Nanobody changes against zebrafish NUDT17

The target is the Nudix hydrolase domain of the m7GpppN-mRNA hydrolase NUDT17 from Danio rerio.

Target sequence: SRGVDVGVAVLLQSANQKLLLTRRASSLRSFPNVWVPPGGHVELDEKLLDAGLRELLEETGLNLSPDEICSRLLGLWESVYPPMLTIGLPKRHHIVTYILLKSSQTHLQIQASLRPDPAEVSACVWVDADLVKAVVSAVDGEKECVQIPADL

Starting nanobody, numbered sequentially: QVQLVESGGGSVQAGGSLRLSCAASGRTSSIDIMAWFRQAPGKERENVAVITLKDGGTYYAESVKGRFTISRDNAKNTVYLQMNSLKPEDTAVYYCAALRIPRGPPPFLGLQIYWGQGTQVTVSS

The two are predicted to dock like this:
Amino acid sequence: SRGVDVGVAVLLQSANQKLLLTRRASSLRSFPNVWVPPGGHVELDEKLLDAGLRELLEETGLNLSPDEICSRLLGLWESVYPPMLTIGLPKRHHIVTYILLKSSQTHLQIQASLRPDPAEVSACVWVDADLVKAVVSAVDGEKECVQIPADL
Amino acid sequence: QVQLVESGGGSVQAGGSLRLSCAASGRTSSIDIMAWFRQAPGKERENVAVITLKDGGTYYAESVKGRFTISRDNAKNTVYLQMNSLKPEDTAVYYCAALRIPRGPPPFLGLQIYWGQGTQVTVSS
Repeated sequence: SRGVDVGVAVLLQSANQKLLLTRRASSLRSFPNVWVPPGGHVELDEKLLDAGLRELLEETGLNLSPDEICSRLLGLWESVYPPMLTIGLPKRHHIVTYILLKSSQTHLQIQASLRPDPAEVSACVWVDADLVKAVVSAVDGEKECVQIPADL
Repeated sequence: QVQLVESGGGSVQAGGSLRLSCAASGRTSSIDIMAWFRQAPGKERENVAVITLKDGGTYYAESVKGRFTISRDNAKNTVYLQMNSLKPEDTAVYYCAALRIPRGPPPFLGLQIYWGQGTQVTVSS
């Protein structure tokens, strides 16, 4: 049978325009050592922003209240598994929602508050929004890719 | 499997120049982006310059704009970082990185990053 998995990814942007990426711990079963925005699975009856804030807290220790940030829904990444090139229907349909969280703190101020959970995150890096634009540009026009606004 | 070998690091006086090179080998056809990162003691690794292999677009950190230039020699699978007008705050280990964007599940926008060994750049006043 088919199912839909819903995830959330948080693009946390500092006041000086840096974005946080986390490296998935080497002990994780799926995609160890891959750099991702903080995020994860959206739980039953959980709102998307709440899921994003929960995953951010769990992975990085950052406890951001909605009053301290400005949030914006950017778009979706959608994929199917297995691909539709074979006989039969895909068994899984994956949707990831991307949420931009703008903080009033600089990346150095946020970094001082980071408490990464080593079971989930092995390292953190701050990247310019231009790296994220380069990543989006590299996949632009490919099937099953999200369109992220240029003003990100 | 991608292997990256950096060269060109060293010590230089403030105001000087250095050129870093990064030779890539192995399964390079799947690489989407080449980049230079740096890491000063006690700080997180940060990106410095990025080049997209699809269209040659370049992007720079604000702290290095106008002073650093990333470039690529397609024939040699080599990426360069020209560093001019160096400042003591540019002192760091510089890492070449090759970035692959996985396609397919899971649907997160993820990056596989292949790192070089790093090369020390020291700028003295």

All structures and binding outcomes here are predictions, with no measurements behind them.

1. What does L111G+I113V do to the starting nanobody, the first template? Result: The model makes binding far less likely. In the template, Leu111 pairs its backbone with the target's Trp35 and rests against Val135, while the binder's Ile113 lies on Trp35. The variant has no reliable placement, perhaps because both changes remove nonpolar surface and glycine loosens the CDR3 loop.

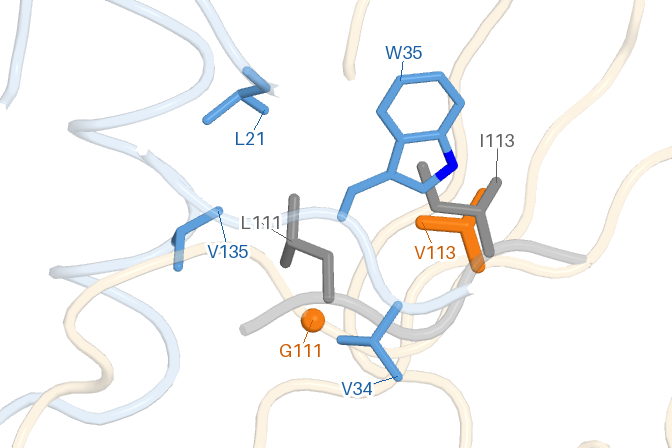
L111G+I113V overlaid on the template's pose, with old side chains gray, new ones orange, and the target's Leu21, Val34, Trp35 and Val135 blue. These views use one predicted model apiece and draw its polar contacts as dashes; a bond that most other predictions lack is treated as absent in the text.

2. How does Y59N+L111E fare? Result: This variant is far less likely to bind, by the model. The template's Tyr59 and Leu111 cover the target's Ala134 and Val135, respectively. No dependable complex emerges with polar replacements, which plausibly suit this nonpolar patch poorly.

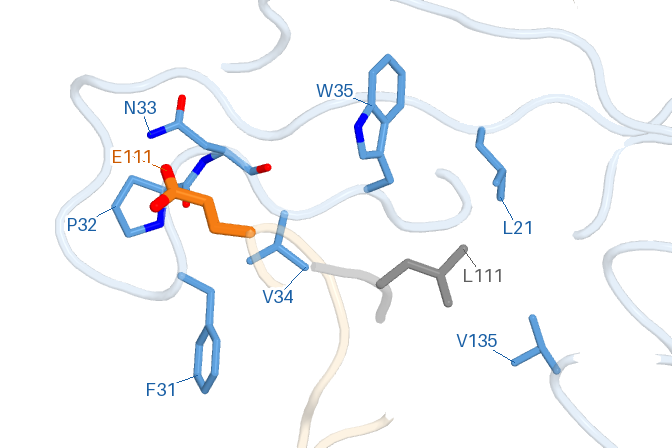
L111E overlaid on the template's pose, near the target's Leu21, Val34, Trp35 and Val135.

3. What follows from T52W+L99D? Result: The predicted chance of binding falls sharply. Beforehand, the binder's Thr52 sits against the target's Ala134, and its Leu99 grazes the target's Leu131. The variant finds no clear position. Tryptophan may crowd the target's helix, and aspartate brings charge beside a hydrophobic residue.

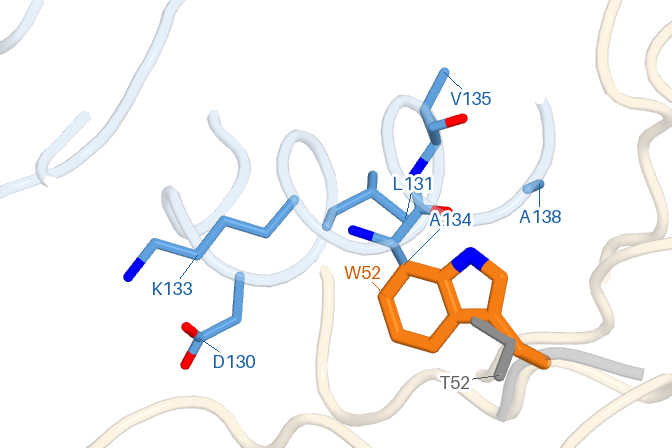
T52W overlaid on the template's pose, beside the target's Leu131, Ala134 and Ala138.

4. What about P102Y+L109D? Result: Binding becomes much less likely in the model. The template's Pro102 has no consistent partner, but its Leu109 nestles against the target's Trp77 and Tyr98, with a backbone hydrogen bond to the latter. The variant cannot be placed reliably, and the cost of burying aspartate among aromatic rings is a reasonable suspect.

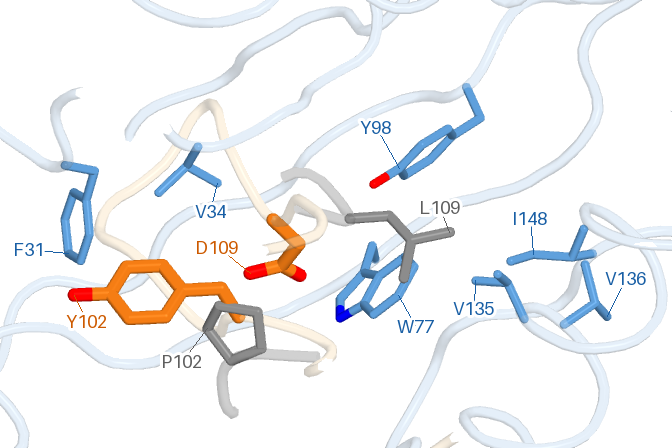
P102Y+L109D with the target's Phe31, Val34, Trp77 and Tyr98.

5. How does L109A+I113A compare? Result: By the model, it is far less likely to bind. No trustworthy arrangement emerges. Alanine may be too short to replace the binder's Leu109 against the target's Trp77 and Tyr98, or its Ile113 against Trp35, though this pair cannot show which matters.

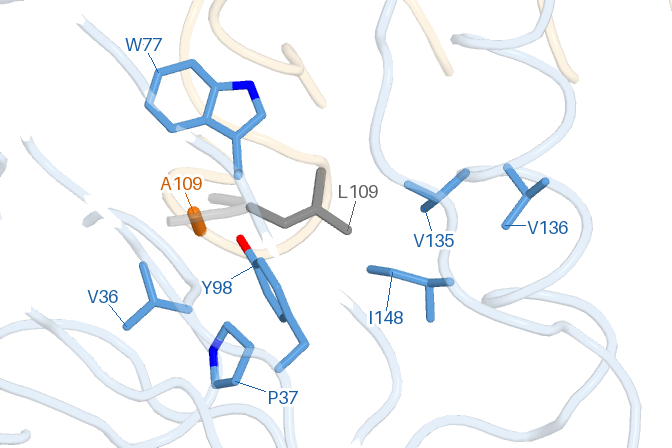
L109A with the target's Val36, Trp77 and Tyr98.

6. What happens with T52P+G110L? Result: Modelled binding is much less likely. The template's Thr52 meets the target's Ala134, and its Gly110 skims the target strand from Val34 to Val36. The variant has no convincing placement. Proline could distort the backbone, or leucine could lack room beside the strand.

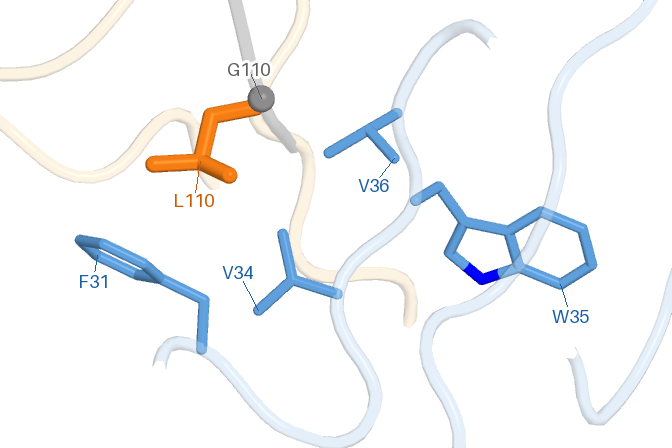
G110L beside the target's Phe31, Val34, Trp35 and Val36.

7. Where does D55E+Y59E lead? Result: The variant is less likely to bind, by the model. Binder position 59 trades contact with the target's Ala134 for a place against Asp130, where like charges probably repel. Glu55, like the aspartate before it, only brushes the target, and the binder's Lys54 loses its hydrogen bond to the backbone of the target's Asp140.

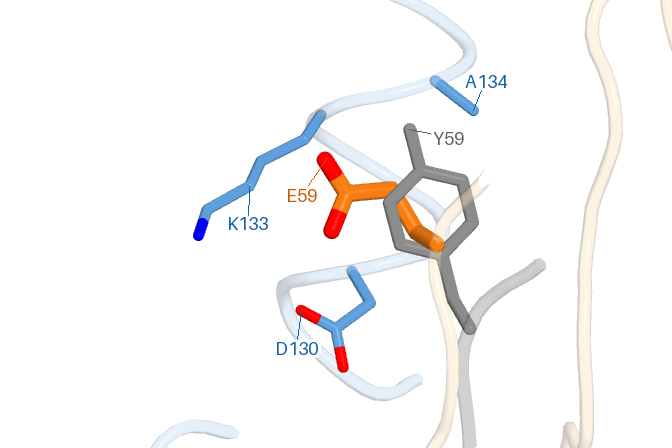
Y59E with the target's Asp130, Lys133 and Ala134.

8. What does T52V+D55N do? Result: The model finds binding more likely, and this variant becomes the template. Valine resembles threonine in size but is nonpolar, and Val52 extends the contact from the target's Ala134 to Ser137 and Ala138. The binder's Asn55 hydrogen-bonds to Ser137, which aspartate only grazed. Either change, or both, could account for the gain.

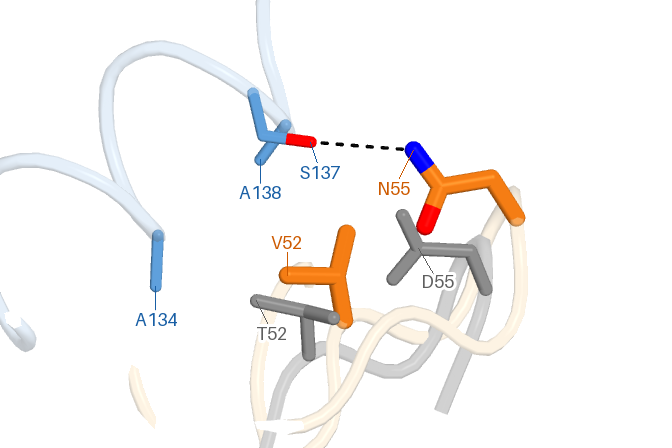
T52V+D55N with the target's Ala134, Ser137 and Ala138.

9. How does K54S+L109M fare? Result: Predicted binding becomes less likely. Ser54 lacks lysine's hydrogen bonds to the target backbone at Ala138 and Asp140, presumably for want of reach. Met109 gives up leucine's packing against the target's Trp77 and Tyr98, along with the bond to Tyr98, leaving only glancing contacts.

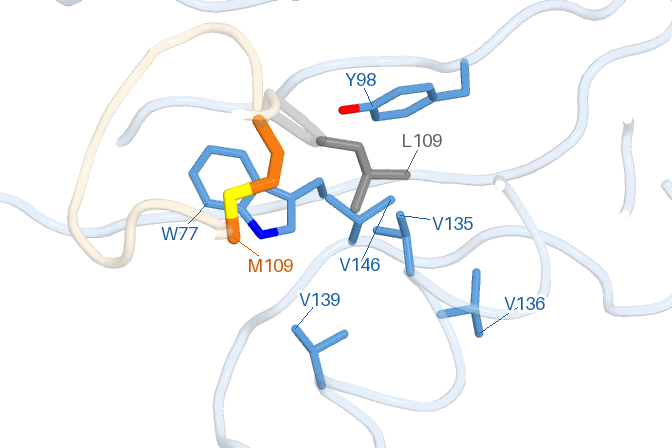
L109M with the target's Trp77, Tyr98 and Val146.

10. What comes of P102I+I113A? Result: This variant is more likely to bind, by the model, and both changes join the template. Ile102 lies against the target's Phe31 and Val34, as proline did in the previous template, while Ala113 lets go of the target's Trp35. Elsewhere, the binder's Pro105 gains contact with Phe31, and its Leu109 loses packing against the target's Tyr98. These contacts do not clearly explain the gain, but a large side chain at 113 appears dispensable.

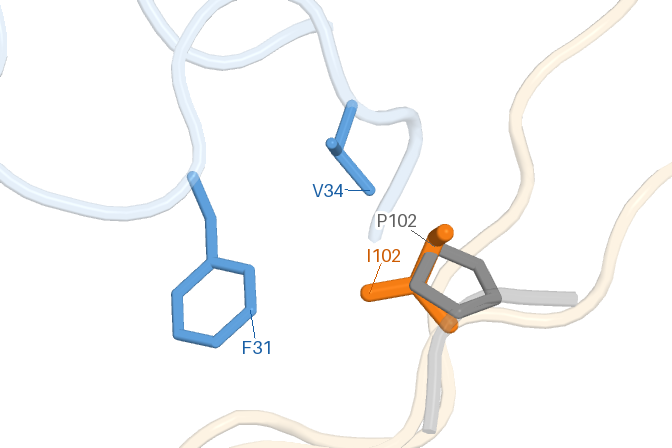
P102I beside the target's Phe31 and Val34.

11. What is the effect of I101L+L111Y? Result: The model rates binding less likely. Leu101 keeps isoleucine's contact with the target's Val135 but loses Val139. Tyr111 retains the backbone pairing with the target's Trp35, while its side chain leaves Val135 for Leu21 and Trp35. New contacts from the binder's Tyr59 and Pro106 do not compensate, suggesting that coverage of the target's two valines matters.

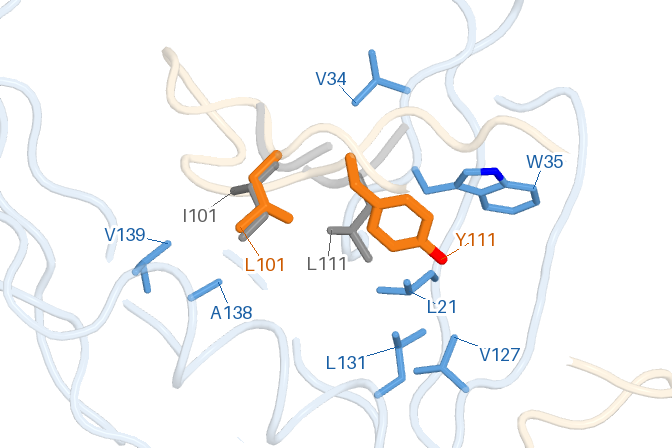
I101L+L111Y with the target's Leu21, Trp35 and Val139.

12. How does R103N+L109H compare? Result: Binding is far less likely, according to the model. Asn103 loses arginine's salt bridge to the target's Glu142 and finds no steady partner. His109 still meets the target's Trp77 but lacks the backbone hydrogen bond to Tyr98. Both losses may contribute.

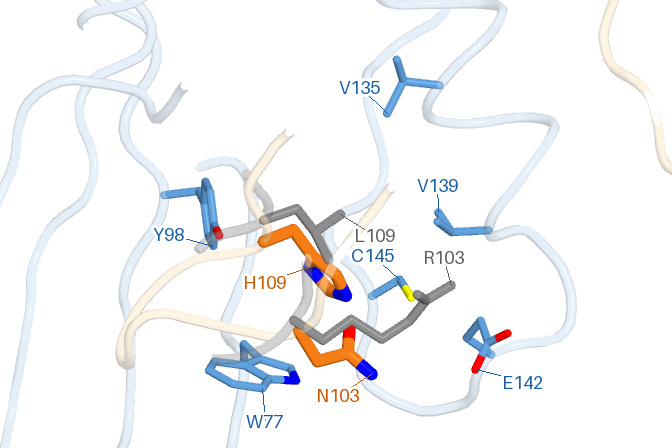
R103N+L109H with the target's Trp77, Tyr98 and Glu142.

13. What happens with G104F+L109V? Result: The variant is about as likely to bind, by the model, and the template stays. Where glycine only brushed the target's Phe31, Phe104 presses against Arg24, Phe31 and Val36. The shorter Val109 loses the target's Trp77 and the bond to Tyr98, while the binder's Pro106 and Pro107 gain contacts, the latter reaching Trp77. Gains and losses may cancel.

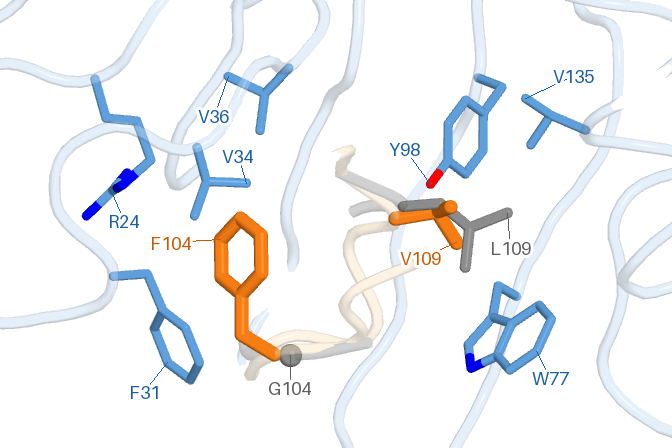
G104F+L109V with the target's Arg24, Phe31, Val36, Trp77 and Tyr98.

14. What about N55H+Y59F? Result: The predicted chance of binding is essentially unchanged, so the template is retained. His55 preserves the hydrogen bond to the target's Ser137 and adds one to its backbone. Phe59 stays on the target's Lys133 and Ala134, exchanging Asp130 for Ser137. The tyrosine hydroxyl seems unnecessary in this pairing.

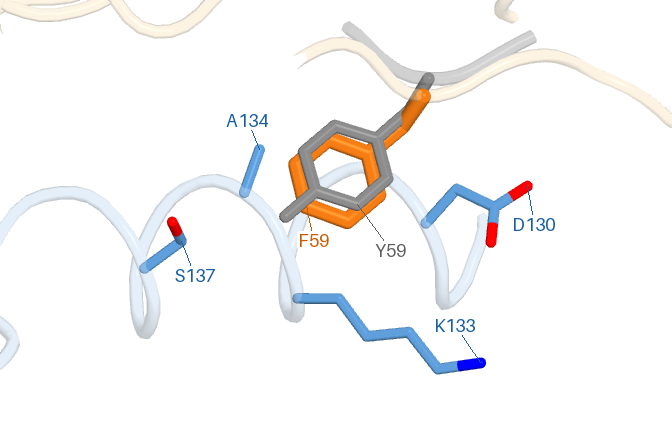
Y59F with the target's Asp130, Lys133, Ala134 and Ser137.

15. Where does Y59W+L111E lead? Result: The model judges it much less likely to bind. The template's Tyr59 lies along the target's Asp130, Lys133 and Ala134, and its Leu111 covers Val135. As in variant 2, no reliable complex emerges. Their shared Glu111 suggests a penalty for burying charge, although neither variant isolates it.

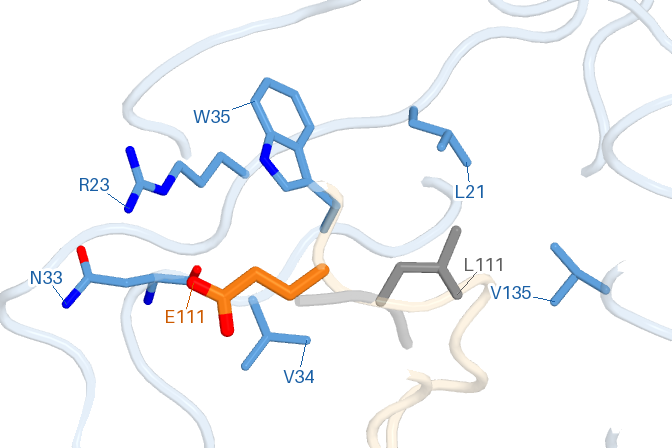
L111E with the target's Leu21, Trp35 and Val135.

16. What does P106F+L111Y do? Result: Binding is less likely in the prediction. Binder position 106 leaves the target's His94 for Arg24 and Phe31. Tyr111 again keeps its backbone bond but shifts from the target's Val135 to Leu21 and Trp35. The echo of variant 11 suggests that leucine fits better, though both variants carry a second change.

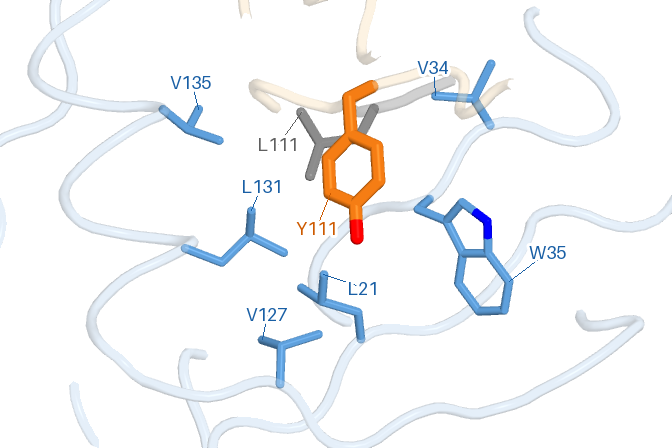
L111Y with the target's Leu21, Trp35 and Val135.

17. How does I33V+N55D fare? Result: By the model, it is less likely to bind. The binder's Ile33 fits against the target's Ala134, Val135 and Ala138, whereas valine, one carbon smaller, hardly reaches that helix. Returning to Asp55 also forfeits the hydrogen bond to the target's Ser137.

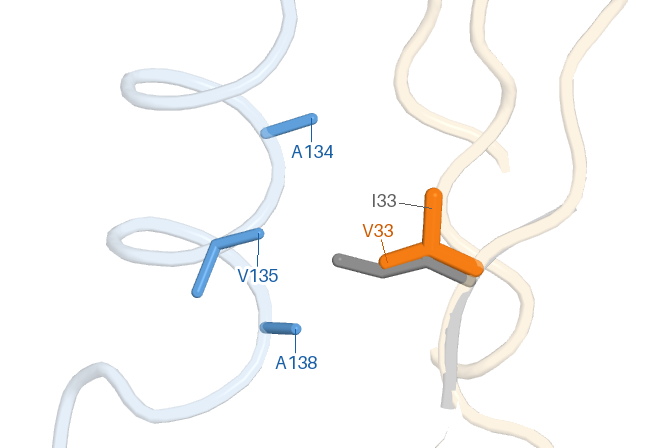
I33V beside the target's Ala134, Val135 and Ala138.

18. What follows from I33R+Y59R? Result: The modelled likelihood of binding drops steeply. The variant has no dependable placement. Arg33 would put a long, charged side chain where isoleucine meets the target's nonpolar Ala134, Val135 and Ala138, and Arg59 would replace a ring beside the target's positive Lys133. Either mismatch could be responsible.

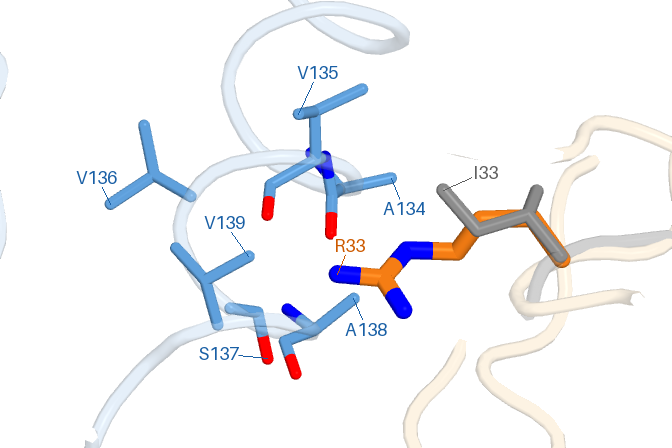
I33R overlaid on the template's pose, along the target's Ala134 to Val139.

The best design is variant 10, which carries T52V+D55N+P102I+I113A. By the model, it is far more likely to bind than the starting nanobody, and its interface is predicted with confidence.

Final sequence: QVQLVESGGGSVQAGGSLRLSCAASGRTSSIDIMAWFRQAPGKERENVAVIVLKNGGTYYAESVKGRFTISRDNAKNTVYLQMNSLKPEDTAVYYCAALRIIRGPPPFLGLQAYWGQGTQVTVSS

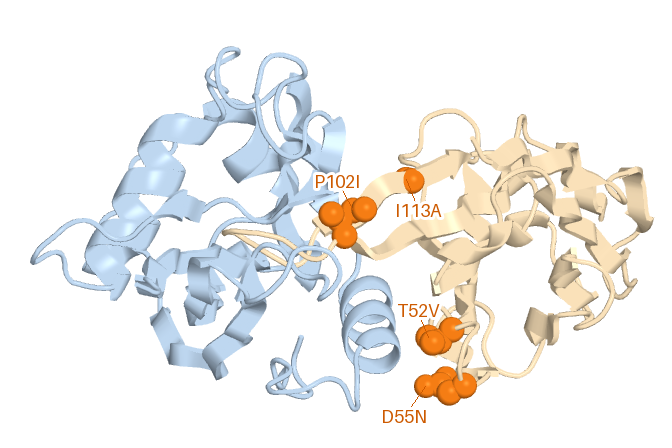
The whole final complex, with the target pale blue, the binder pale orange, and side chains that differ from the start as orange spheres.

Against the target helix from Asp130 to Val139, the predictions favor medium-sized nonpolar side chains: the binder's Ile33, Val52, Leu99 and Ile101. Around these, they favor tyrosine or phenylalanine at 59, asparagine or histidine at 55 to bond with the target's Ser137, lysine at 54 to reach the target backbone, and arginine at 103 to pair with the target's Glu142.

In CDR3, they also favor Leu109 against the target's Trp77 and Leu111 against its Val135, with backbone hydrogen bonds to the target's Tyr98 and Trp35, respectively. The binder's Ile102 and prolines 105 to 107 cover the target's Phe31, Val34, Val36 and His94, while binder position 113 can be small.

The predictions disfavor variants with charge at binder positions 33, 59, 99, 109 or 111, tryptophan or proline at 52, leucine at 110, or glycine or tyrosine at 111. Because every variant pairs two changes, each single-position preference remains an inference.